# Side-chain preferences at a nanobody interface with ribosomal protein bS16

A lone aspartate on a helix is the only acidic residue in the site studied here, a surface of the bacterial small ribosomal subunit protein bS16. Elsewhere the site offers arginines and tyrosines on strands, and lysines and prolines in loops.

Target sequence: MLTIRLSRIGKKKKPYYRVVVIERTRPRDGRVKEAVGTYDPLKKPAEIKLDAERIKHWIGLGAQPSDTVRSFLRQQKIA

Starting nanobody (VHH) sequence: QVQLVESGGGLVQAGDSLRLACAASGITGGLLTRGWFRQAPGKEREYIARINWIGGSAYYADSVKGRYTISRDNAKNTAYLQMNSLKPEDTANYYCAASDYDDGGPRPSDYDYWGQGTQVTVSS

Co-folded model of the target and the binder:
């Protein structure tokens, strides 16, 4: 199952995330197909950067956004 | 430092309702899944419910589906567990938990932060 979800890359006290397209088999166990954005929850306001063209491409191929990513897409009027 | 503090536990009668709260403090921007577990004496910790913090989707263990509701108040950084139609079998210490991942599942190992627990006792 192909998904678009957050992948944590920050250290213990510094949460920071990539938005990745991944072939999901287990929560932390999958091959990243592409990094298509970032999320920095510690910025004020929180910083959401998305590559709309790449995300639309992967959704067109059947990738399913997670609940979090779906919320981001609505906020930025991408889907 | 992240701290999770549960409240709202107590002694109630079968059929009653209770509302638990879990307030988070510290650097909470990475607490993307919040959940509830419970543990009765001599038993393993049991998954109850979880909520995706940003998107709001809620998930429930079959044992409580239809009786319990998890919700969130993002402004107060607080998750809630509304427990209705309580039974003596619901007697347990209830724990709030949070994960750095937005897809935290039903396993305790999916969660990185835990509260101290609040006791719920349901008498017949």
């Amino acid at each position: 199952m192909l998904t678009i979800r957050l992948s944590r890359i920050g250290k213990k006290k510094k949460p920071y995330y990539r938005v990745v397209v991944i072939e999901r088999t287990r929560p932390r166990d999958g091959r990243v197909k592409e990094a298509v954005g970032t999320y920095d929850p510690l910025k004020k306001p929180a910083e959401i950067k998305l590559d709309a063209e790449r995300i639309k491409h992967w959704i067109g191929l059947g990738a399913q956004p997670s609940d979090t990513v779906r919320s981001f897409l609505r906020q930025q009027k991408i889907a | 430092q992240v701290q999770l503090v549960e409240s709202g536990g107590g002694l109630v009668q079968a059929g009653d309702s209770l509302r638990l709260a879990c307030a988070a403090s510290g650097i909470t921007g990475g607490l993307l899944t919040r959940g509830w577990f419970r543990q009765a004496p001599g038993k393993e910790r049991e998954y109850i419910a979880r909520i995706n913090w940003i998107g709001g989707s809620a998930y429930y263990a079959d044992s409580v589906k239809g009786r319990y509701t998890i919700s969130r108040d993002n402004a107060k950084n607080t998750a809630y567990l509304q427990m209705n139609s309580l039974k003596p079998e619901d007697t347990a210490n209830y724990y709030c938990a949070a994960s750095d991942y937005d897809d935290g599942g039903p396993r305790p190992s999916d969660y990185d932060y835990w509260g101290q627990g609040t006791q719920v006792t349901v008498s017949s």

All structures and changes in binding are computed, not measured. Numbering runs sequentially along each chain and follows no antibody scheme. Each mutant is made from, and compared with, the best design so far, called the reference.

In the starting model, the binder's CDR1 lies against target P15, Y17 and L42. CDR2 covers the target helix bearing that aspartate, D67, while CDR3 faces target R5, R8 and R28.

## CDR1 and CDR2 beside the helix and proline-bearing loops

G55D+P108E is expected to be a much weaker binder than the starting design. In the reference, G55 of CDR2 grazes target D67 and S71, while P108 of CDR3 has no consistent partner. The mutant cannot be placed reliably, so its contacts are unknown. Repulsion between the new aspartate and target D67 is plausible, although the two mutations are not separated.

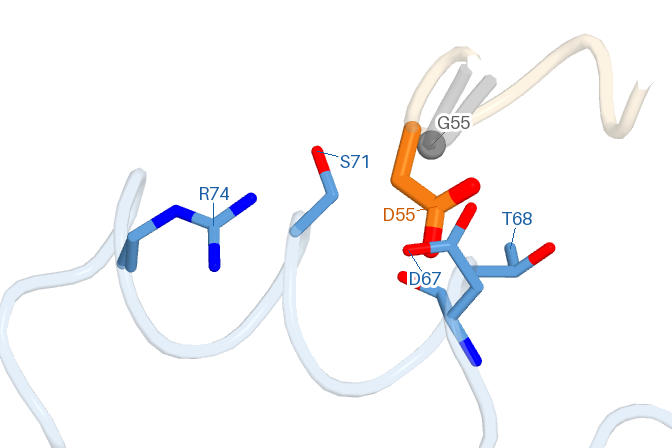
G55D overlaid on the reference pose near target D67, T68, S71 and R74, with the old side chain gray, the new one orange and target residues blue. Here and below, any dashes link polar atoms that lie close in one sampled model; some don't hold up in repeat predictions, and the text doesn't count them.

With G29D, predicted affinity decreases. This CDR1 glycine lightly brushes target P15 and P41, and the mutant has no dependable docked arrangement. A carboxylate may be costly to desolvate beside these nonpolar rings, or the loop may need the flexibility of glycine.

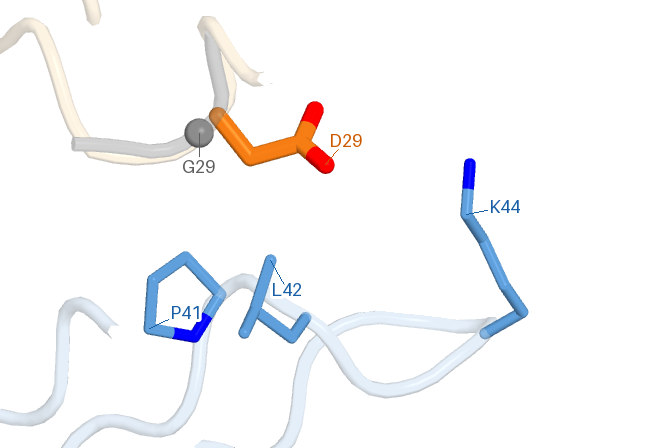
G29D with target P41, L42 and K44.

N52D+G55L is predicted to weaken binding. Binder N52 originally rests against target D67 and hydrogen-bonds to T68, but the mutant's placement is uncertain. Turning the amide into an acid would bring like charges together, and leucine at binder position 55 might crowd the helix. Either could account for the loss, and the starting design remains the reference.

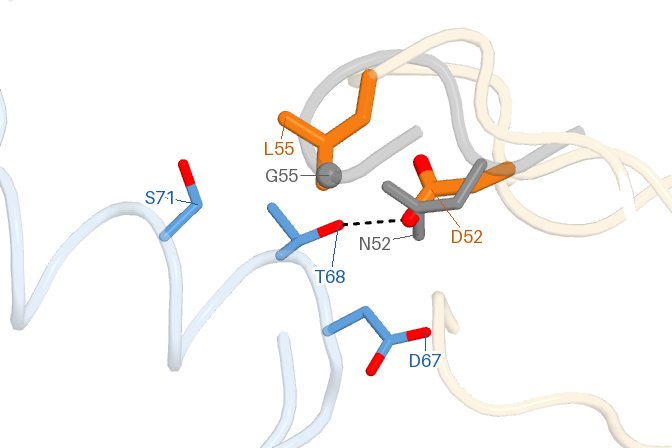
N52D+G55L with target D67, T68 and S71.

## The aromatic patch at target Y39 and F72

I54F+Y101F gives a predicted gain and becomes the reference. In CDR2, F54 keeps the isoleucine's contacts with target Y39, T68 and F72 and adds a backbone hydrogen bond to S71. In CDR3, F101 gives up the tyrosine's contacts with target R8 and R28.

Nearby, binder G29 gains a backbone hydrogen bond to target Y39, binder L32 reaches target L6, and binder D102 exchanges packing against target T68 for R5. A phenyl ring plausibly suits the aromatic patch, but the gain belongs to the pair.

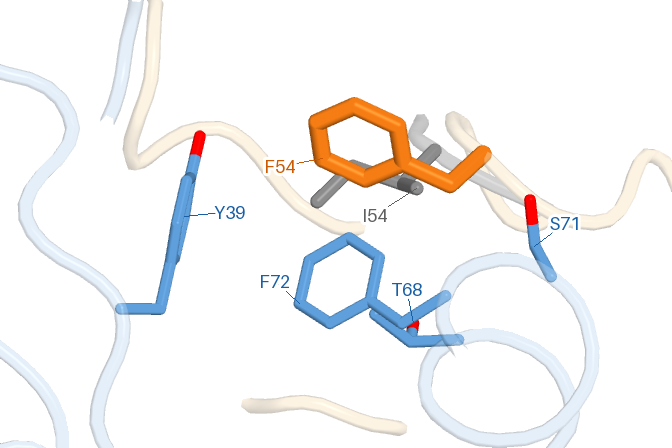
I54F with target Y39, T68, S71 and F72.

For F54D+D112N, predicted affinity decreases sharply. The mutations remove the ring lying against target Y39, T68 and F72 and neutralize a CDR3 acid that touches target K12. No trustworthy complex emerges, though burying a charge among aromatic residues and losing one beside a lysine could both be harmful.

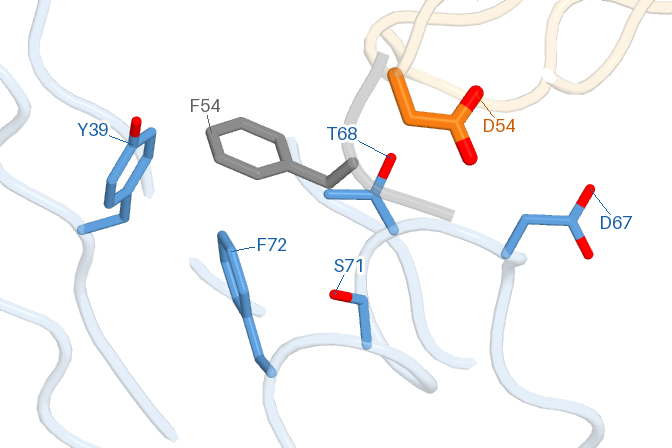
F54D with target Y39, D67, T68, S71 and F72.

F54N alone is expected to hurt greatly. Its orientation on the target is unresolved, but the mutation isolates binder position 54. Because asparagine is neutral, charge is not needed for a large loss here. The aromatic patch appears to call for a sizeable nonpolar partner.

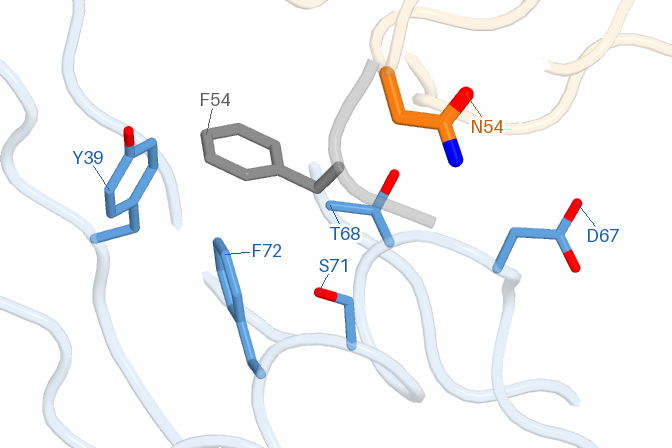
F54N with target Y39, D67, T68, S71 and F72.

G30M+F54M brings a large predicted loss. In the reference, G30 of CDR1 hydrogen-bonds through its backbone to target Y17, whereas the mutant's contacts cannot be assigned. Methionine is nonpolar, yet it may be too flexible to replace the ring, too bulky to replace the glycine, or both.

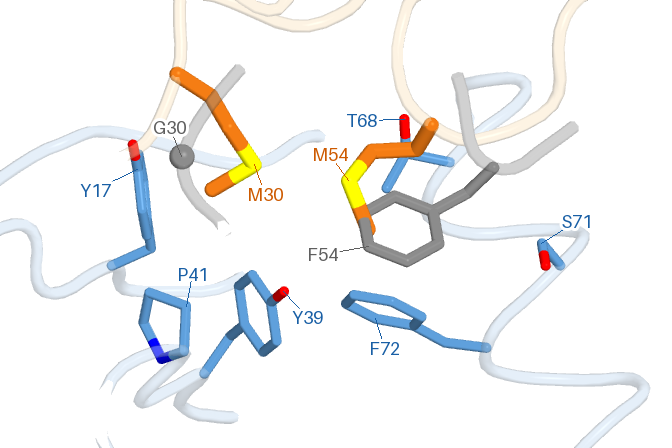
G30M+F54M with target Y17, Y39, P41, T68, S71 and F72.

## The basic surface and its borders

G55A+D100L is expected to be a stronger binder, and both mutations are carried forward. Binder A55 now rests against target D67. In CDR3, L100 forfeits the aspartate's salt bridge with target R8, but still lies along that residue, reaches K12 and keeps the backbone hydrogen bond to Y17. Arginine and lysine have long aliphatic stems, which may explain why leucine fits.

Binder Y59 also gains a hydrogen bond to target D67 as binder G56 loses one, while binder I27 and F54 release target P15 and T68, respectively. Neither mutation can be credited alone.

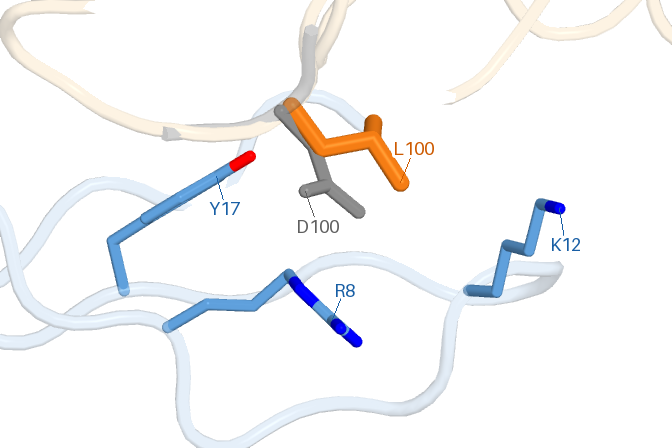
D100L with target R8, K12 and Y17.

G29R+N52K is predicted to weaken binding severely. Binder R29 keeps the backbone bond to target Y39, adds hydrogen bonds to the backbone of P41 and K43, and touches P41 and A46. Binder K52 stays against target D67 but loses the hydrogen bond to T68. That loss, or the strain of fitting two long side chains, may outweigh the added contacts.

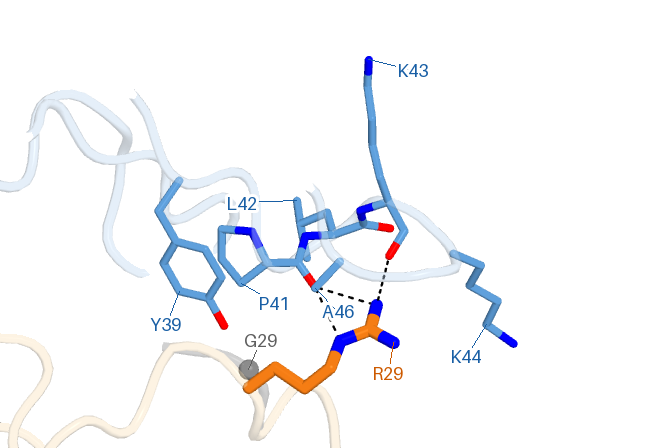
G29R with target Y39, P41, L42, K43, K44 and A46.

A large predicted loss follows from D103W. In the current reference this CDR3 aspartate only skims target R5, whereas tryptophan lies against both R5 and R28. The contacts alone do not explain the result. An acid may benefit from the surrounding positive charge even without a persistent salt bridge.

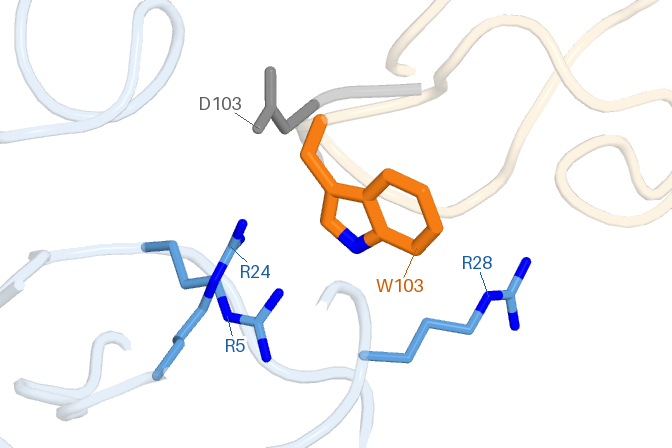
D103W with target R5, R24 and R28.

G30S leaves predicted affinity essentially unchanged and is not retained. Serine preserves the backbone hydrogen bond to target Y17 and adds packing against P15 and Y17, while binder D103 forms a salt bridge with target R28. A small side chain thus seems tolerated in this part of CDR1, though the new contacts bring no evident advantage.

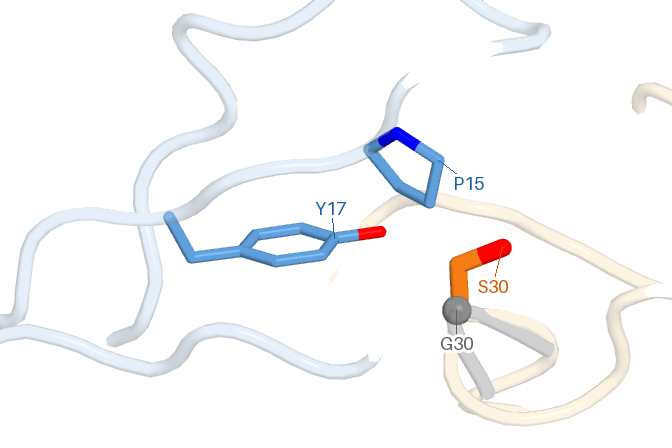
G30S with target P15 and Y17.

F101E is expected to help, and this mutant becomes the reference. The CDR3 phenylalanine has no lasting contact, whereas glutamate forms a salt bridge with target R8. Binder Y113 also gains a hydrogen bond to the backbone of target K12. The likely benefit is that target R8 regains the acidic partner it lost with D100L while keeping the leucine alongside.

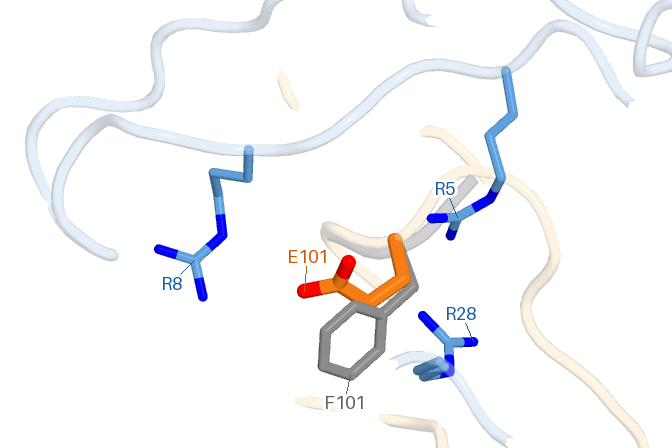
F101E with target R5, R8 and R28.

L31I makes no appreciable difference to predicted binding, so leucine stays. Neither side chain engages the target consistently from this CDR1 position, which fits the neutral result. Contacts around target K12 merely rearrange: binder D112 trades a backbone hydrogen bond for packing and a salt bridge, and binder Y113 loses its packing there.

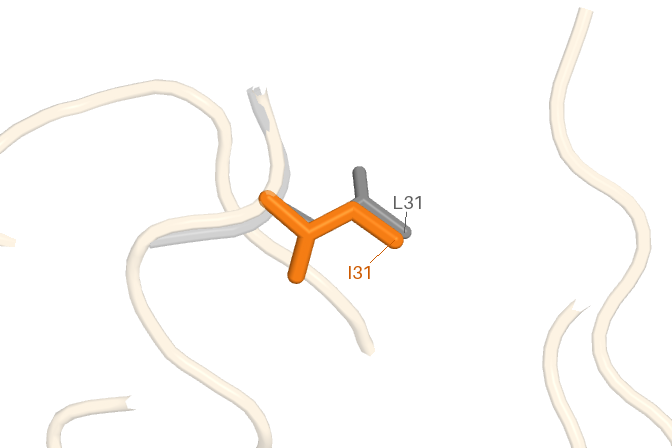
L31I, with no target residue close enough to be drawn.

## The helix and the strand around target L6

A55P is expected to be a far weaker binder. Proline keeps the contact with target D67 and adds S71, but neighbouring CDR2 contacts shift. Binder N52 switches its hydrogen bond from target T68 to D67, and binder F54 leaves target Y39 while gaining a backbone bond to T68. Proline's restricted backbone probably reshapes the loop at the expense of more useful interactions.

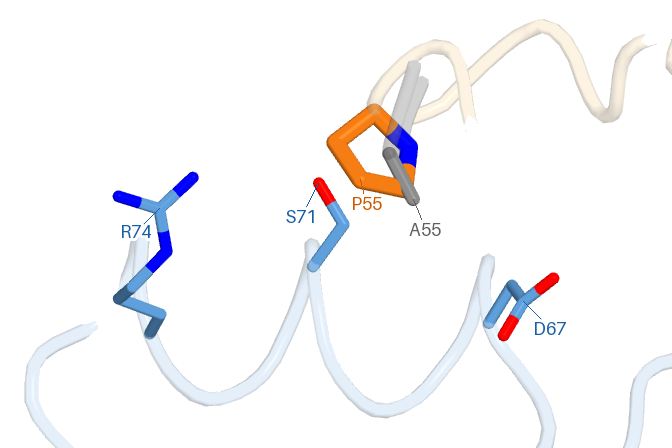
A55P with target D67, S71 and R74.

With L32S+E101H, predicted affinity decreases steeply. L32 of CDR1 sits against target L6 and Y17, whereas serine only just reaches T68. Histidine loses the glutamate's salt bridge with target R8 and finds no replacement, and binder F54 moves from target Y39 to T68. Both the lost nonpolar contact and the lost charge pair may contribute.

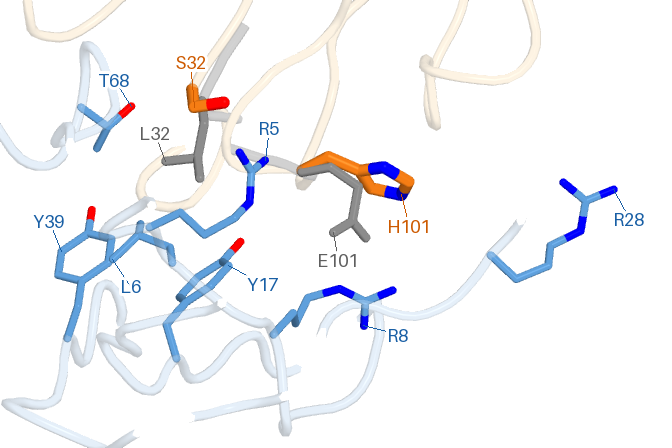
L32S+E101H with target residues including L6, R8, Y17, Y39 and T68.

D102Y is predicted to weaken binding greatly. This CDR3 aspartate lies against target L6 and hydrogen-bonds to its backbone as well as to S66 and T68, linking strand and helix. The mutant yields no reliable arrangement. A bulky phenol probably cannot reproduce the bonds made by a compact carboxylate.

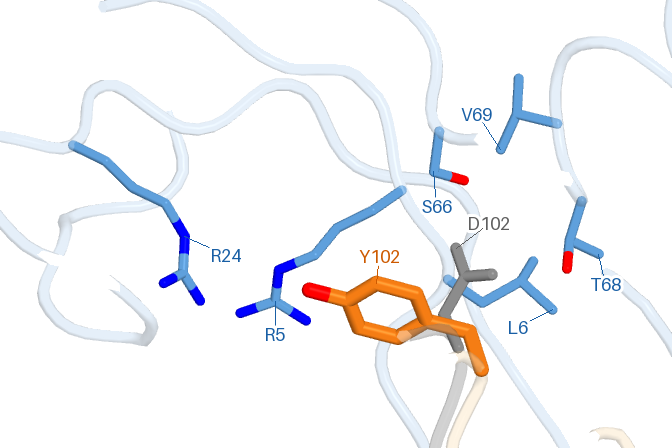
D102Y with target R5, L6, R24, S66, T68 and V69.

## The interface as a whole

The best design overall is I54F+G55A+D100L+Y101E, with position 101 reached by way of phenylalanine. It is expected to be a much stronger binder than the starting nanobody, and its interface is modelled with confidence.

Final sequence: QVQLVESGGGLVQAGDSLRLACAASGITGGLLTRGWFRQAPGKEREYIARINWFAGSAYYADSVKGRYTISRDNAKNTAYLQMNSLKPEDTANYYCAASLEDDGGPRPSDYDYWGQGTQVTVSS

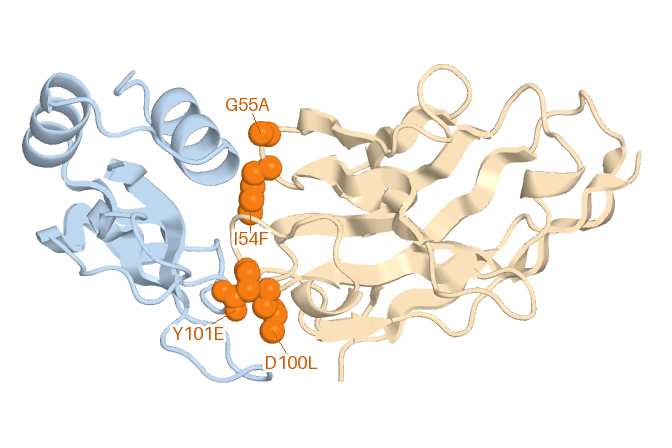
The final complex, with the target pale blue, the binder pale orange and side chains that differ from the start as orange spheres.

Along the target helix, the predictions favor a large nonpolar residue at binder position 54, with phenylalanine against target Y39 and F72, followed by a small residue such as alanine. Neutral polar groups serve the rest of this face: binder N52 bonds to target T68, and binder S57 and Y59 to target D67. In CDR1, glycine at 29 and glycine or serine at 30 support backbone bonds to target Y39 and Y17, while binder L32 covers target L6 and Y17.

On the basic surface, the predictions favor binder L100 against target R8 and K12, followed by a run of acids. Binder E101 pairs with target R8, D102 with target L6, S66 and T68, and D103 with target R5. They disfavor small polar residues at binder position 54, proline at 55, aspartate at 29 and bulky aromatics at 102 or 103. Charge at 52 and serine at 32 also appear best avoided, although that evidence comes only from paired mutations.